# Reading a minibinder's interface with MIF

Our target was macrophage migration inhibitory factor (MIF) from Bacillota. The site spanned helices and loops, mixing charged side chains and accessible backbone with a patch of aromatic residues.

Here is the target sequence: MPICQLKTNYPMDAAAREALLLDTATTAAELLNKPLAAVMAMLDPCDMRMNGTDDTVFFAEFRYVLPPEFSKEKQAFLDRFADRMLALFRQHTGVDPHRIYMQFTEMARESAWKYTGKD

And here is the starting design, a 92-residue minibinder: GPSPKVLRQVAAAQEVIDNELVGEAYDVFDLDPDGYLDEAELRAILRLVERAPAATPAQREVKRQIVLRLQRRIRNLREERAWERRNGYASN

Predicted complex (target, then binder):
Amino acid sequence: MPICQLKTNYPMDAAAREALLLDTATTAAELLNKPLAAVMAMLDPCDMRMNGTDDTVFFAEFRYVLPPEFSKEKQAFLDRFADRMLALFRQHTGVDPHRIYMQFTEMARESAWKYTGKD
Amino acid sequence: GPSPKVLRQVAAAQEVIDNELVGEAYDVFDLDPDGYLDEAELRAILRLVERAPAATPAQREVKRQIVLRLQRRIRNLREERAWERRNGYASN
């Protein structure tokens, strides 16, 4: 169920957007112990400003159910997650680390609906 | 014997196997809100789930997915603990 919502004003063609989405989804799957097939990643192009300028910025929100094995050191887990994503976003866009924001939004399992029927 | 926490996790996995819930195999261990799981506990769960009954082909596939996820969780947990040690977070 991991959900990755990305926003940036860095211009990218279709191939670059696909590469960013795949890398983000792959990295999130690895960190959260989910199969890649369970990750939804999206990229929203939008007009963005920070500190009065439209120099490159990057915002990401991650929604997830926290794996129980990380519950005792949640901050360490989120710092590692952010460290991996920071490297990834800089690799794809060259964004200044001071112009990256990440929001980690933990979902309760009962609020994270997915279809579970068999076909 | 296995702790009550380990047994709850195994029971949740067995329910998912018994009912052929392919979609829930990915999330079976997210359903225990009490659950910090250390490496020893994950390995105990893995041993018990490997012995879990699975009679139908669909049950065996659900069980296979759960086993693979437990193995990947153990590996990721080891990497996380190493990262914590390198970065000055809590130690054992």
């Amino acid at each position: 169920m991991p959900i990755c919502q990305l926003k940036t004003n860095y211009p990218m063609d279709a191939a670059a957007r696909e590469a960013l989405l795949l890398d983000t989804a792959t990295t999130a799957a690895e960190l959260l112990n989910k199969p890649l097939a369970a990750v939804m990643a999206m990229l929203d192009p939008c007009d963005m400003r920070m500190n009065g300028t439209d120099d490159t910025v990057f915002f990401a929100e991650f929604r997830y159910v926290l794996p129980p094995e990380f519950s005792k050191e949640k901050q360490a887990f989120l710092d590692r997650f952010a460290d991996r994503m920071l490297a990834l976003f800089r690799q794809h866009t060259g964004v200044d680390p001071h112009r990256i924001y990440m929001q980690f939004t933990e979902m309760a399992r009962e609020s994270a609906w997915k279809y579970t029927g068999k076909d | 014997g296995p702790s009550p926490k380990v047994l709850r996790q195994v029971a949740a996995a067995q329910e998912v196997i018994d009912n052929e819930l392919v979609g829930e195999a990915y999330d079976v261990f997210d359903l225990d809100p009490d659950g910090y799981l250390d490496e020893a506990e994950l390995r105990a769960i893995l041993r018990l789930v490997e012995r879990a009954p699975a009679a139908t082909p669909a049950q065996r596939e659900v069980k296979r997915q759960i086993v693979l996820r437990l193995q990947r969780r153990i590996r990721n947990l080891r990497e996380e603990r190493a990262w914590e040690r390198r970065n000055g977070y809590a130690s054992n």

Three target regions are worth keeping in mind: Ala29 to Ala38, Pro67 to Asp83, and the basic residues Arg109, Lys114 and Lys118. All structures and binding effects were computed, so experiments might tell a different story.

## 1. p.Glu20Arg and p.Tyr36Arg

With p.Glu20Arg and p.Tyr36Arg, predicted binding was essentially unchanged, and the starting design stayed. Binder loop position 20 only grazed target Lys118 either way. Loop residue Tyr36 had rested against target Glu69 and Lys72, whereas arginine found no steady partner, suggesting those contacts were dispensable here.

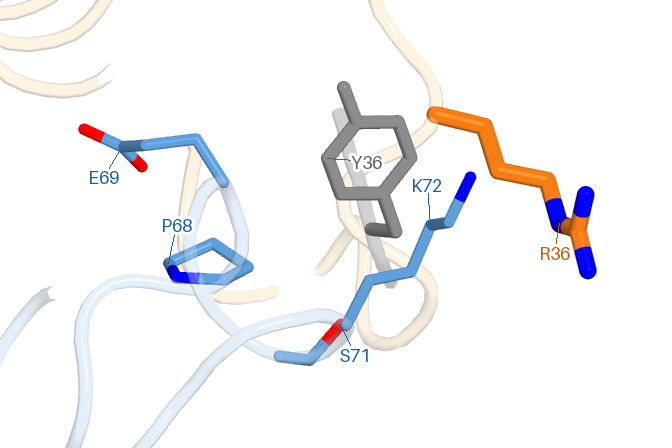
Binder p.Tyr36Arg, with the old side chain gray, the new one orange, and target Pro68, Glu69, Ser71 and Lys72 blue. Only one of the repeated predictions is pictured each time, with dashes for its possible hydrogen bonds; the text follows the consensus of the predictions, so the two can differ.

## 2. p.Arg72Gln

The mutation p.Arg72Gln greatly improved predicted binding and was carried forward. In binder helix 4, arginine had merely brushed target Asn33. Glutamine packed against it and hydrogen-bonded to the backbone of target Ala29 and Lys34. Its amide, both donor and acceptor, probably suited that backbone.

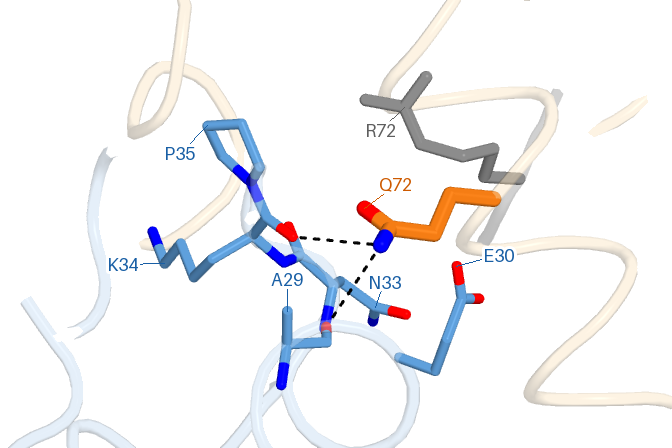
Binder p.Arg72Gln beside target Ala29, Asn33 and Lys34.

## 3. p.Arg73Tyr

With p.Arg73Tyr, the modelled interaction became much weaker than in the best design so far. This helix 4 arginine had touched target Asn33 and formed a salt bridge with Glu69. Tyrosine lay against target Pro68 and Glu69, the binder shifted, and its Gln72 lost contacts. Losing the positive charge plausibly unsettled the arrangement.

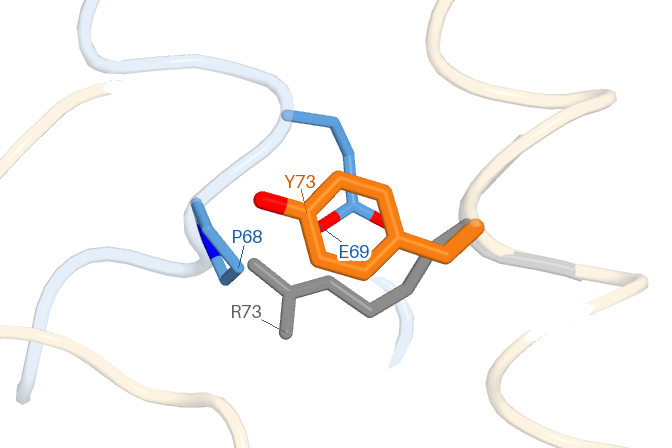
Binder p.Arg73Tyr near target Pro68 and Glu69, with the old binder overlaid on the new pose.

## 4. p.Gln72Asn and p.Trp83His

Together, p.Gln72Asn and p.Trp83His in helix 4 reduced predicted binding. The shorter asparagine hydrogen-bonded to target Asn33 but gave up glutamine's backbone bonds. Tryptophan had covered target Ala76, Asp79 and Arg80, while histidine scarcely reached Arg80. Either loss could have mattered.

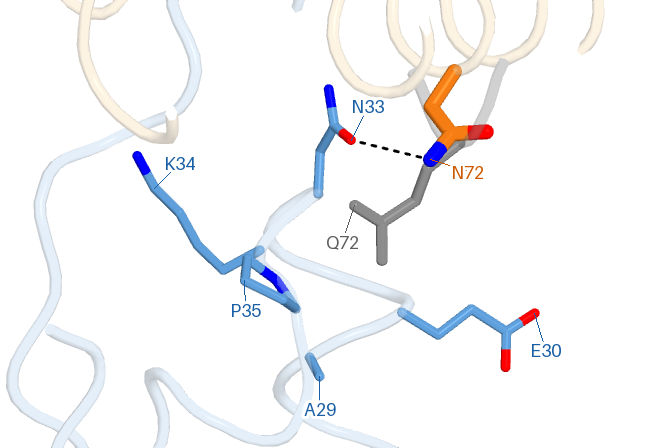
Binder p.Gln72Asn beside target Ala29, Asn33 and Lys34.

## 5. p.Gln72Asn and p.Glu80Arg

The predicted effect of p.Gln72Asn with p.Glu80Arg was strongly negative, and the binder could not be placed reliably. In helix 4, Glu80 had contacted target Phe70 and Phe77 and paired with target Arg80. Reversing its charge may have added repulsion to the cost of shortening Gln72.

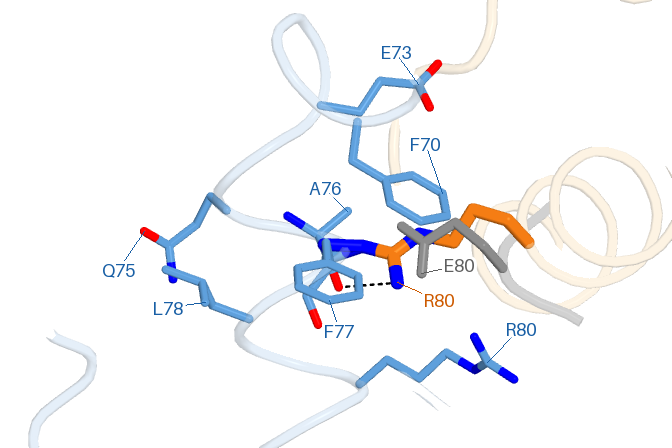
Binder p.Glu80Arg with target Phe70, Phe77 and Arg80.

## 6. p.Tyr36Phe and p.Arg73His

Combining p.Tyr36Phe with p.Arg73His sharply reduced predicted binding and left the binding geometry uncertain. Both original residues had contacted target Glu69. Phenylalanine removed a hydroxyl and histidine most of a positive charge, but their effects could not be separated.

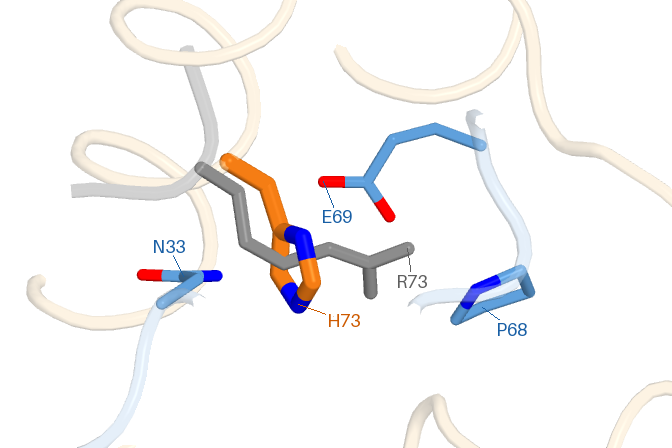
Binder p.Arg73His with target Asn33, Pro68 and Glu69.

## 7. p.Arg73Gly

On its own, p.Arg73Gly was expected to reduce affinity greatly. No trustworthy pose emerged. Glycine removed the side chain that had engaged target Asn33 and Glu69, and its flexibility may also have loosened helix 4.

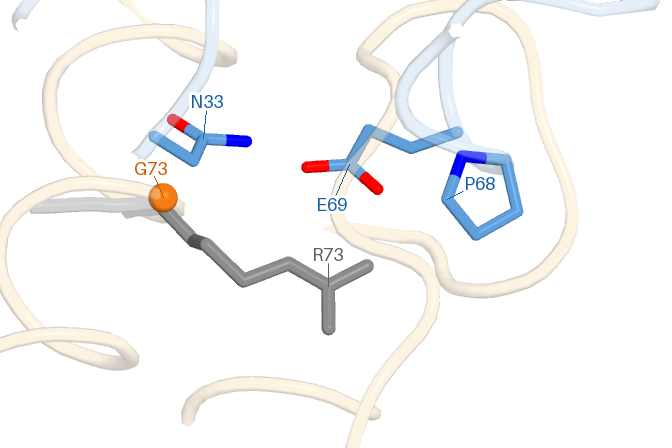
Binder p.Arg73Gly overlaid on the earlier pose, near target Asn33, Pro68 and Glu69.

## 8. p.Tyr26Trp and p.Tyr89Phe

The variant with p.Tyr26Trp and p.Tyr89Phe had a much weaker modelled interaction. In helix 2, tryptophan kept the contact with target Pro35 and added Ala38. At loop position 89, phenylalanine still met target Ala76 but lost the packing and hydrogen bond to Asp79. The missing hydroxyl, the bulkier tryptophan, or both could have been responsible.

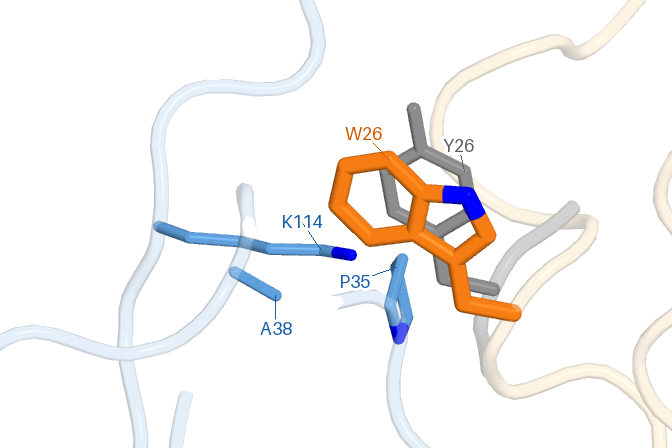
Binder p.Tyr26Trp near target Pro35, Ala38 and Lys114.

## 9. p.Phe29Leu

For p.Phe29Leu, the predicted effect was large and negative. Both residues only skimmed target Pro68, so direct contacts did not explain it. Elsewhere, binder Gln72 lost its bond to the backbone of target Lys34; perhaps the ring had supported the binder's own shape from its loop.

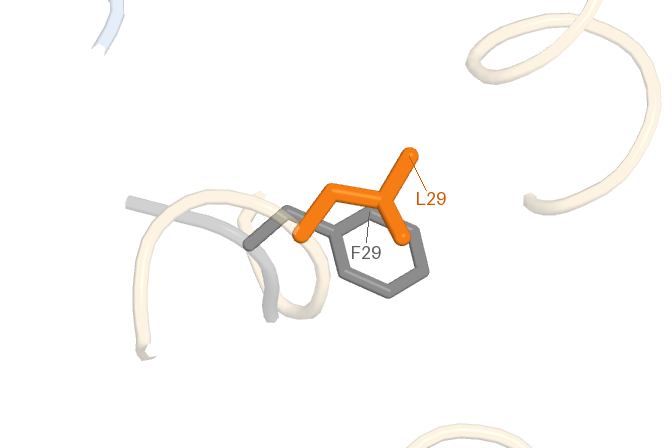
Binder p.Phe29Leu, with no target residue close enough to draw.

## 10. p.Gln72Leu and p.Glu84Leu

Predicted binding fell with p.Gln72Leu and p.Glu84Leu, both in helix 4. The Leu72 side chain could not hydrogen-bond to the backbone of target Ala29 and Lys34, and Leu84 touched target Ala76 more lightly than glutamate had. This fitted a need for the amide at 72, without isolating it.

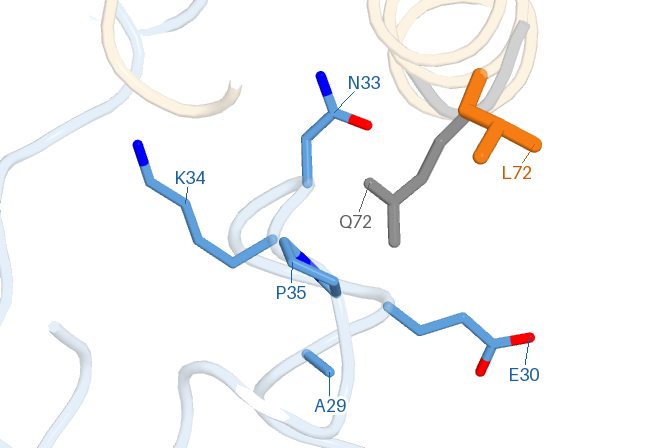
Binder p.Gln72Leu beside target Ala29, Asn33 and Lys34.

## 11. p.Asp27Gln and p.Tyr36Trp

Pairing p.Asp27Gln with p.Tyr36Trp greatly weakened the modelled interaction, leaving no dependable pose. In helix 2, Asp27 had formed salt bridges with target Lys34, Arg109 and Lys114, which neutral glutamine could not replace. Tryptophan may also have fitted poorly beside target Glu69 and Lys72.

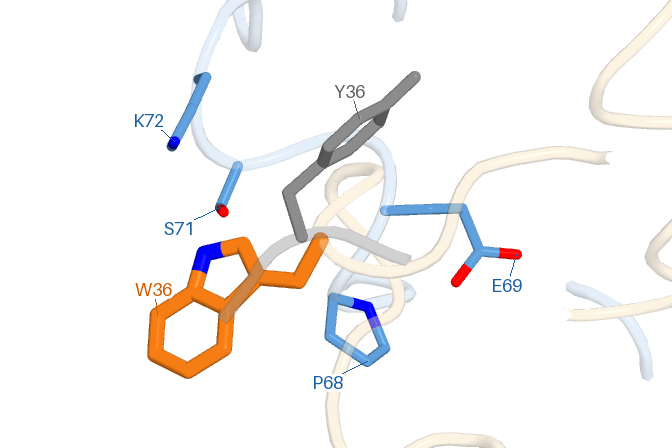
Binder p.Tyr36Trp overlaid on the earlier pose, near target Pro68, Glu69 and Lys72.

## 12. p.Asp27Glu and p.Tyr36Ala

The mutations p.Asp27Glu and p.Tyr36Ala were expected to reduce affinity. Glutamate still paired with target Arg109 and Lys114 but missed Lys34, while alanine touched target Pro68 instead of Glu69 and Lys72. Length may therefore have mattered at 27, alongside charge.

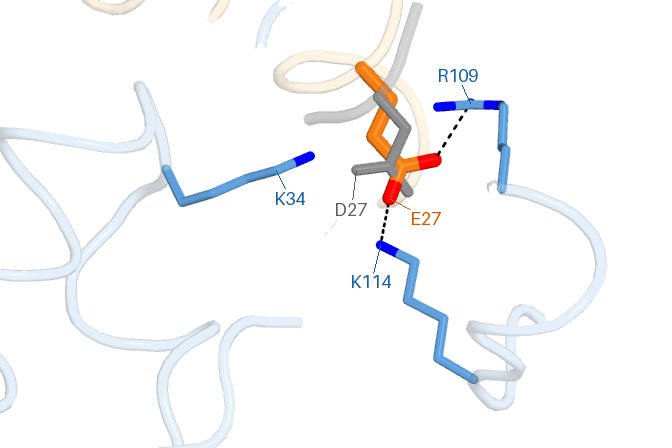
Binder p.Asp27Glu with target Lys34, Arg109 and Lys114.

## 13. p.Tyr36Pro and p.Leu42Phe

Together, p.Tyr36Pro and p.Leu42Phe improved predicted binding, and both joined Gln72 in the best design so far. Proline only brushed the target residues that tyrosine had leaned on. In helix 3, Leu42 had lacked a steady partner, but phenylalanine reached target Glu69. That packing, a stiffer loop, or both may have helped.

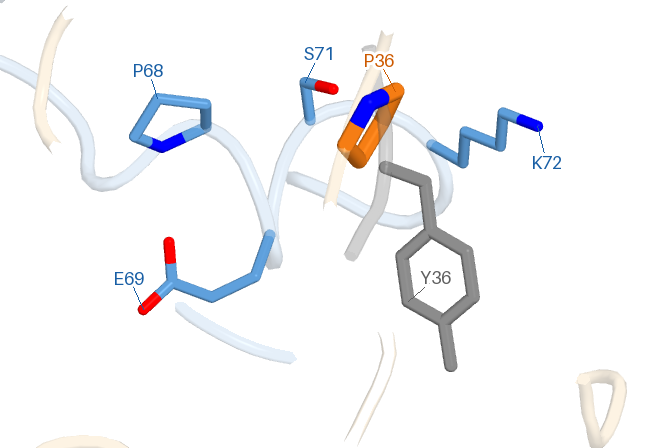
Binder p.Tyr36Pro near target Pro68, Glu69, Ser71 and Lys72.

## 14. p.Phe42Arg and p.Glu79Trp

With p.Phe42Arg and p.Glu79Trp, the predicted effect was negative. Arginine kept the packing against target Glu69 and added a salt bridge. In helix 4, tryptophan gave up the salt bridge from Glu79 to target Arg80 and hardly touched that residue. The new charge pair apparently did not compensate.

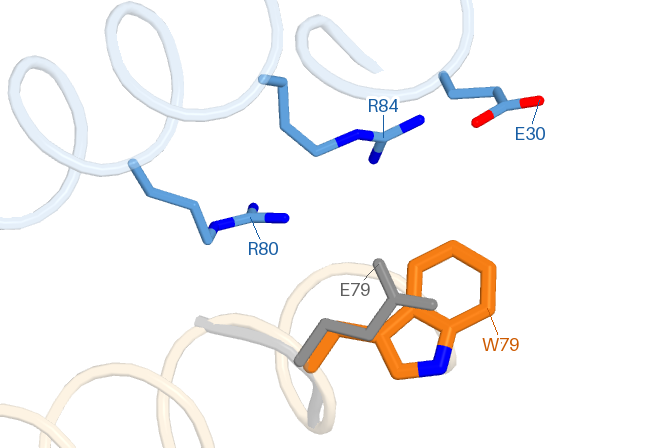
Binder p.Glu79Trp with target Glu30, Arg80 and Arg84.

## 15. p.Arg69Asn and p.Glu80Phe

Combining p.Arg69Asn with p.Glu80Phe strengthened the modelled interaction, and both helix 4 mutations were kept. Position 69 traded packing against target Lys34 and Pro35 for a hydrogen bond to the Asn33 backbone. Phe80 lost glutamate's polar bonds but spread across target Phe70, Glu73, Ala76, Phe77 and Arg80, while binder Arg81 gained a salt bridge to target Glu73. A ring plausibly suited this aromatic patch, though neither mutation was tested alone.

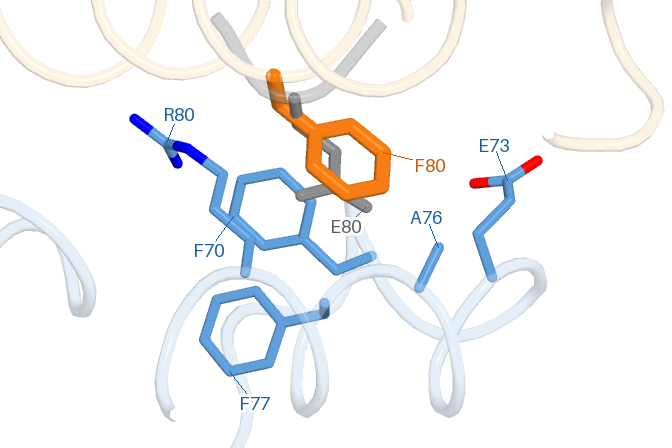
Binder p.Glu80Phe with target Phe70, Glu73, Ala76, Phe77 and Arg80.

## 16. p.Asp27Trp and p.Gln72Tyr

The variant with p.Asp27Trp and p.Gln72Tyr showed reduced predicted binding. Tryptophan leaned on target Arg109 in place of the salt bridges to Lys34 and Lys114. Tyrosine grazed target Asn33 and lacked glutamine's backbone bonds. Bulk seemed a poor substitute for these polar contacts.

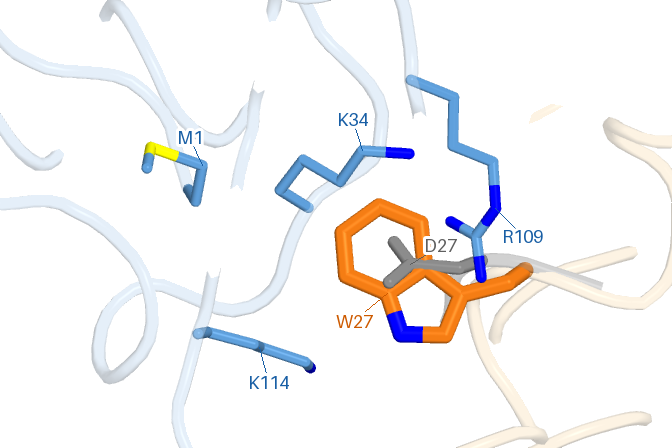
Binder p.Asp27Trp with target Lys34, Arg109 and Lys114.

## 17. p.Tyr26Phe and p.Arg81Gln

After p.Tyr26Phe and p.Arg81Gln, predicted binding was about the same, and neither was kept. Phenylalanine retained the backbone bond to target Lys34 and the packing against Pro35, but lost Ala38. Glutamine dropped the salt bridge to target Glu73. Neither the hydroxyl nor that bridge appeared essential.

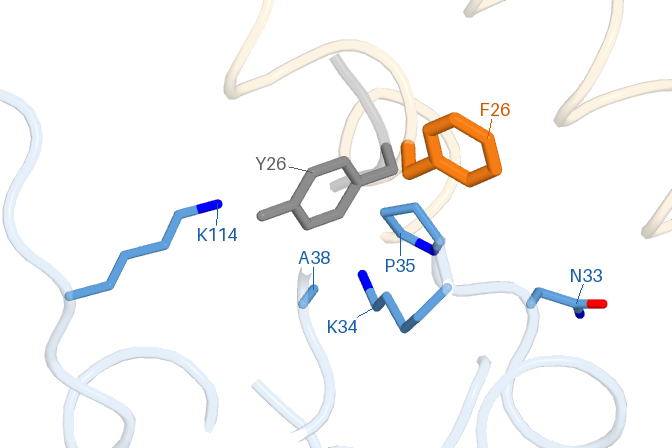
Binder p.Tyr26Phe near target Lys34, Pro35 and Ala38.

## 18. p.Asp32Pro and p.Glu84Leu

The predicted effect of p.Asp32Pro with p.Glu84Leu was roughly neutral, so the best design so far stood. Loop position 32 rested against target Pro68 as either residue, and position 84 remained at the fringe of target Glu73 and Ala76.

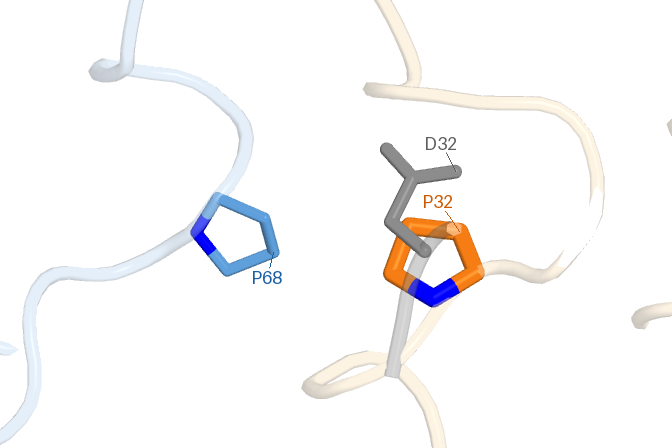
Binder p.Asp32Pro beside target Pro68.

## What the predictions favored

The best design overall carried p.Tyr36Pro, p.Leu42Phe, p.Arg69Asn, p.Arg72Gln and p.Glu80Phe. Its predicted binding was greatly improved over the start, and its interface was modelled with confidence.

Here is its sequence: GPSPKVLRQVAAAQEVIDNELVGEAYDVFDLDPDGPLDEAEFRAILRLVERAPAATPAQREVKRQIVLNLQQRIRNLREFRAWERRNGYASN

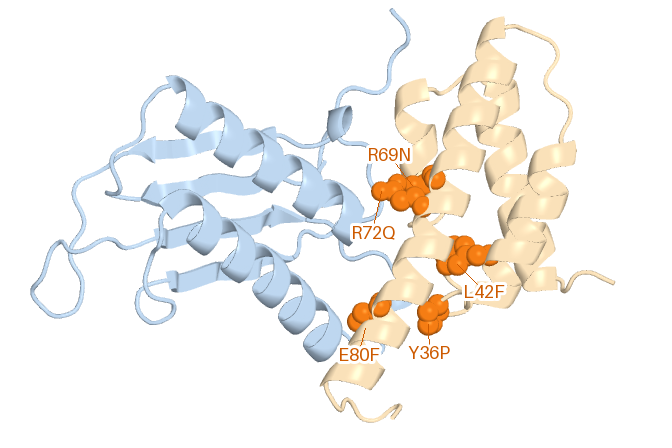
The final complex, with the target pale blue, the binder pale orange and side chains differing from the start as orange spheres.

So what did this target want? The clearest predictions, from single mutations, favored glutamine at binder position 72, reaching the backbone of target Ala29 and Lys34, and arginine at 73, pairing with target Glu69. They also favored keeping binder Phe29, despite its scant contact.

Paired mutations gave more tentative advice. They favored aromatic rings at binder positions 42, 80 and 83, proline at 36, asparagine at 69, and tyrosine at 89 to bond with target Asp79. They also favored aspartate at 27, facing target Lys34 and Lys114, and glutamate at 79, facing target Arg80. Binder positions 20, 32, 81 and 84 looked more tolerant.

The predictions argued against shortening Gln72 or replacing its amide, removing the charge at 27, 73 or 79, enlarging the ring at 26, and placing a positive charge at binder position 80, opposite the target's own arginine.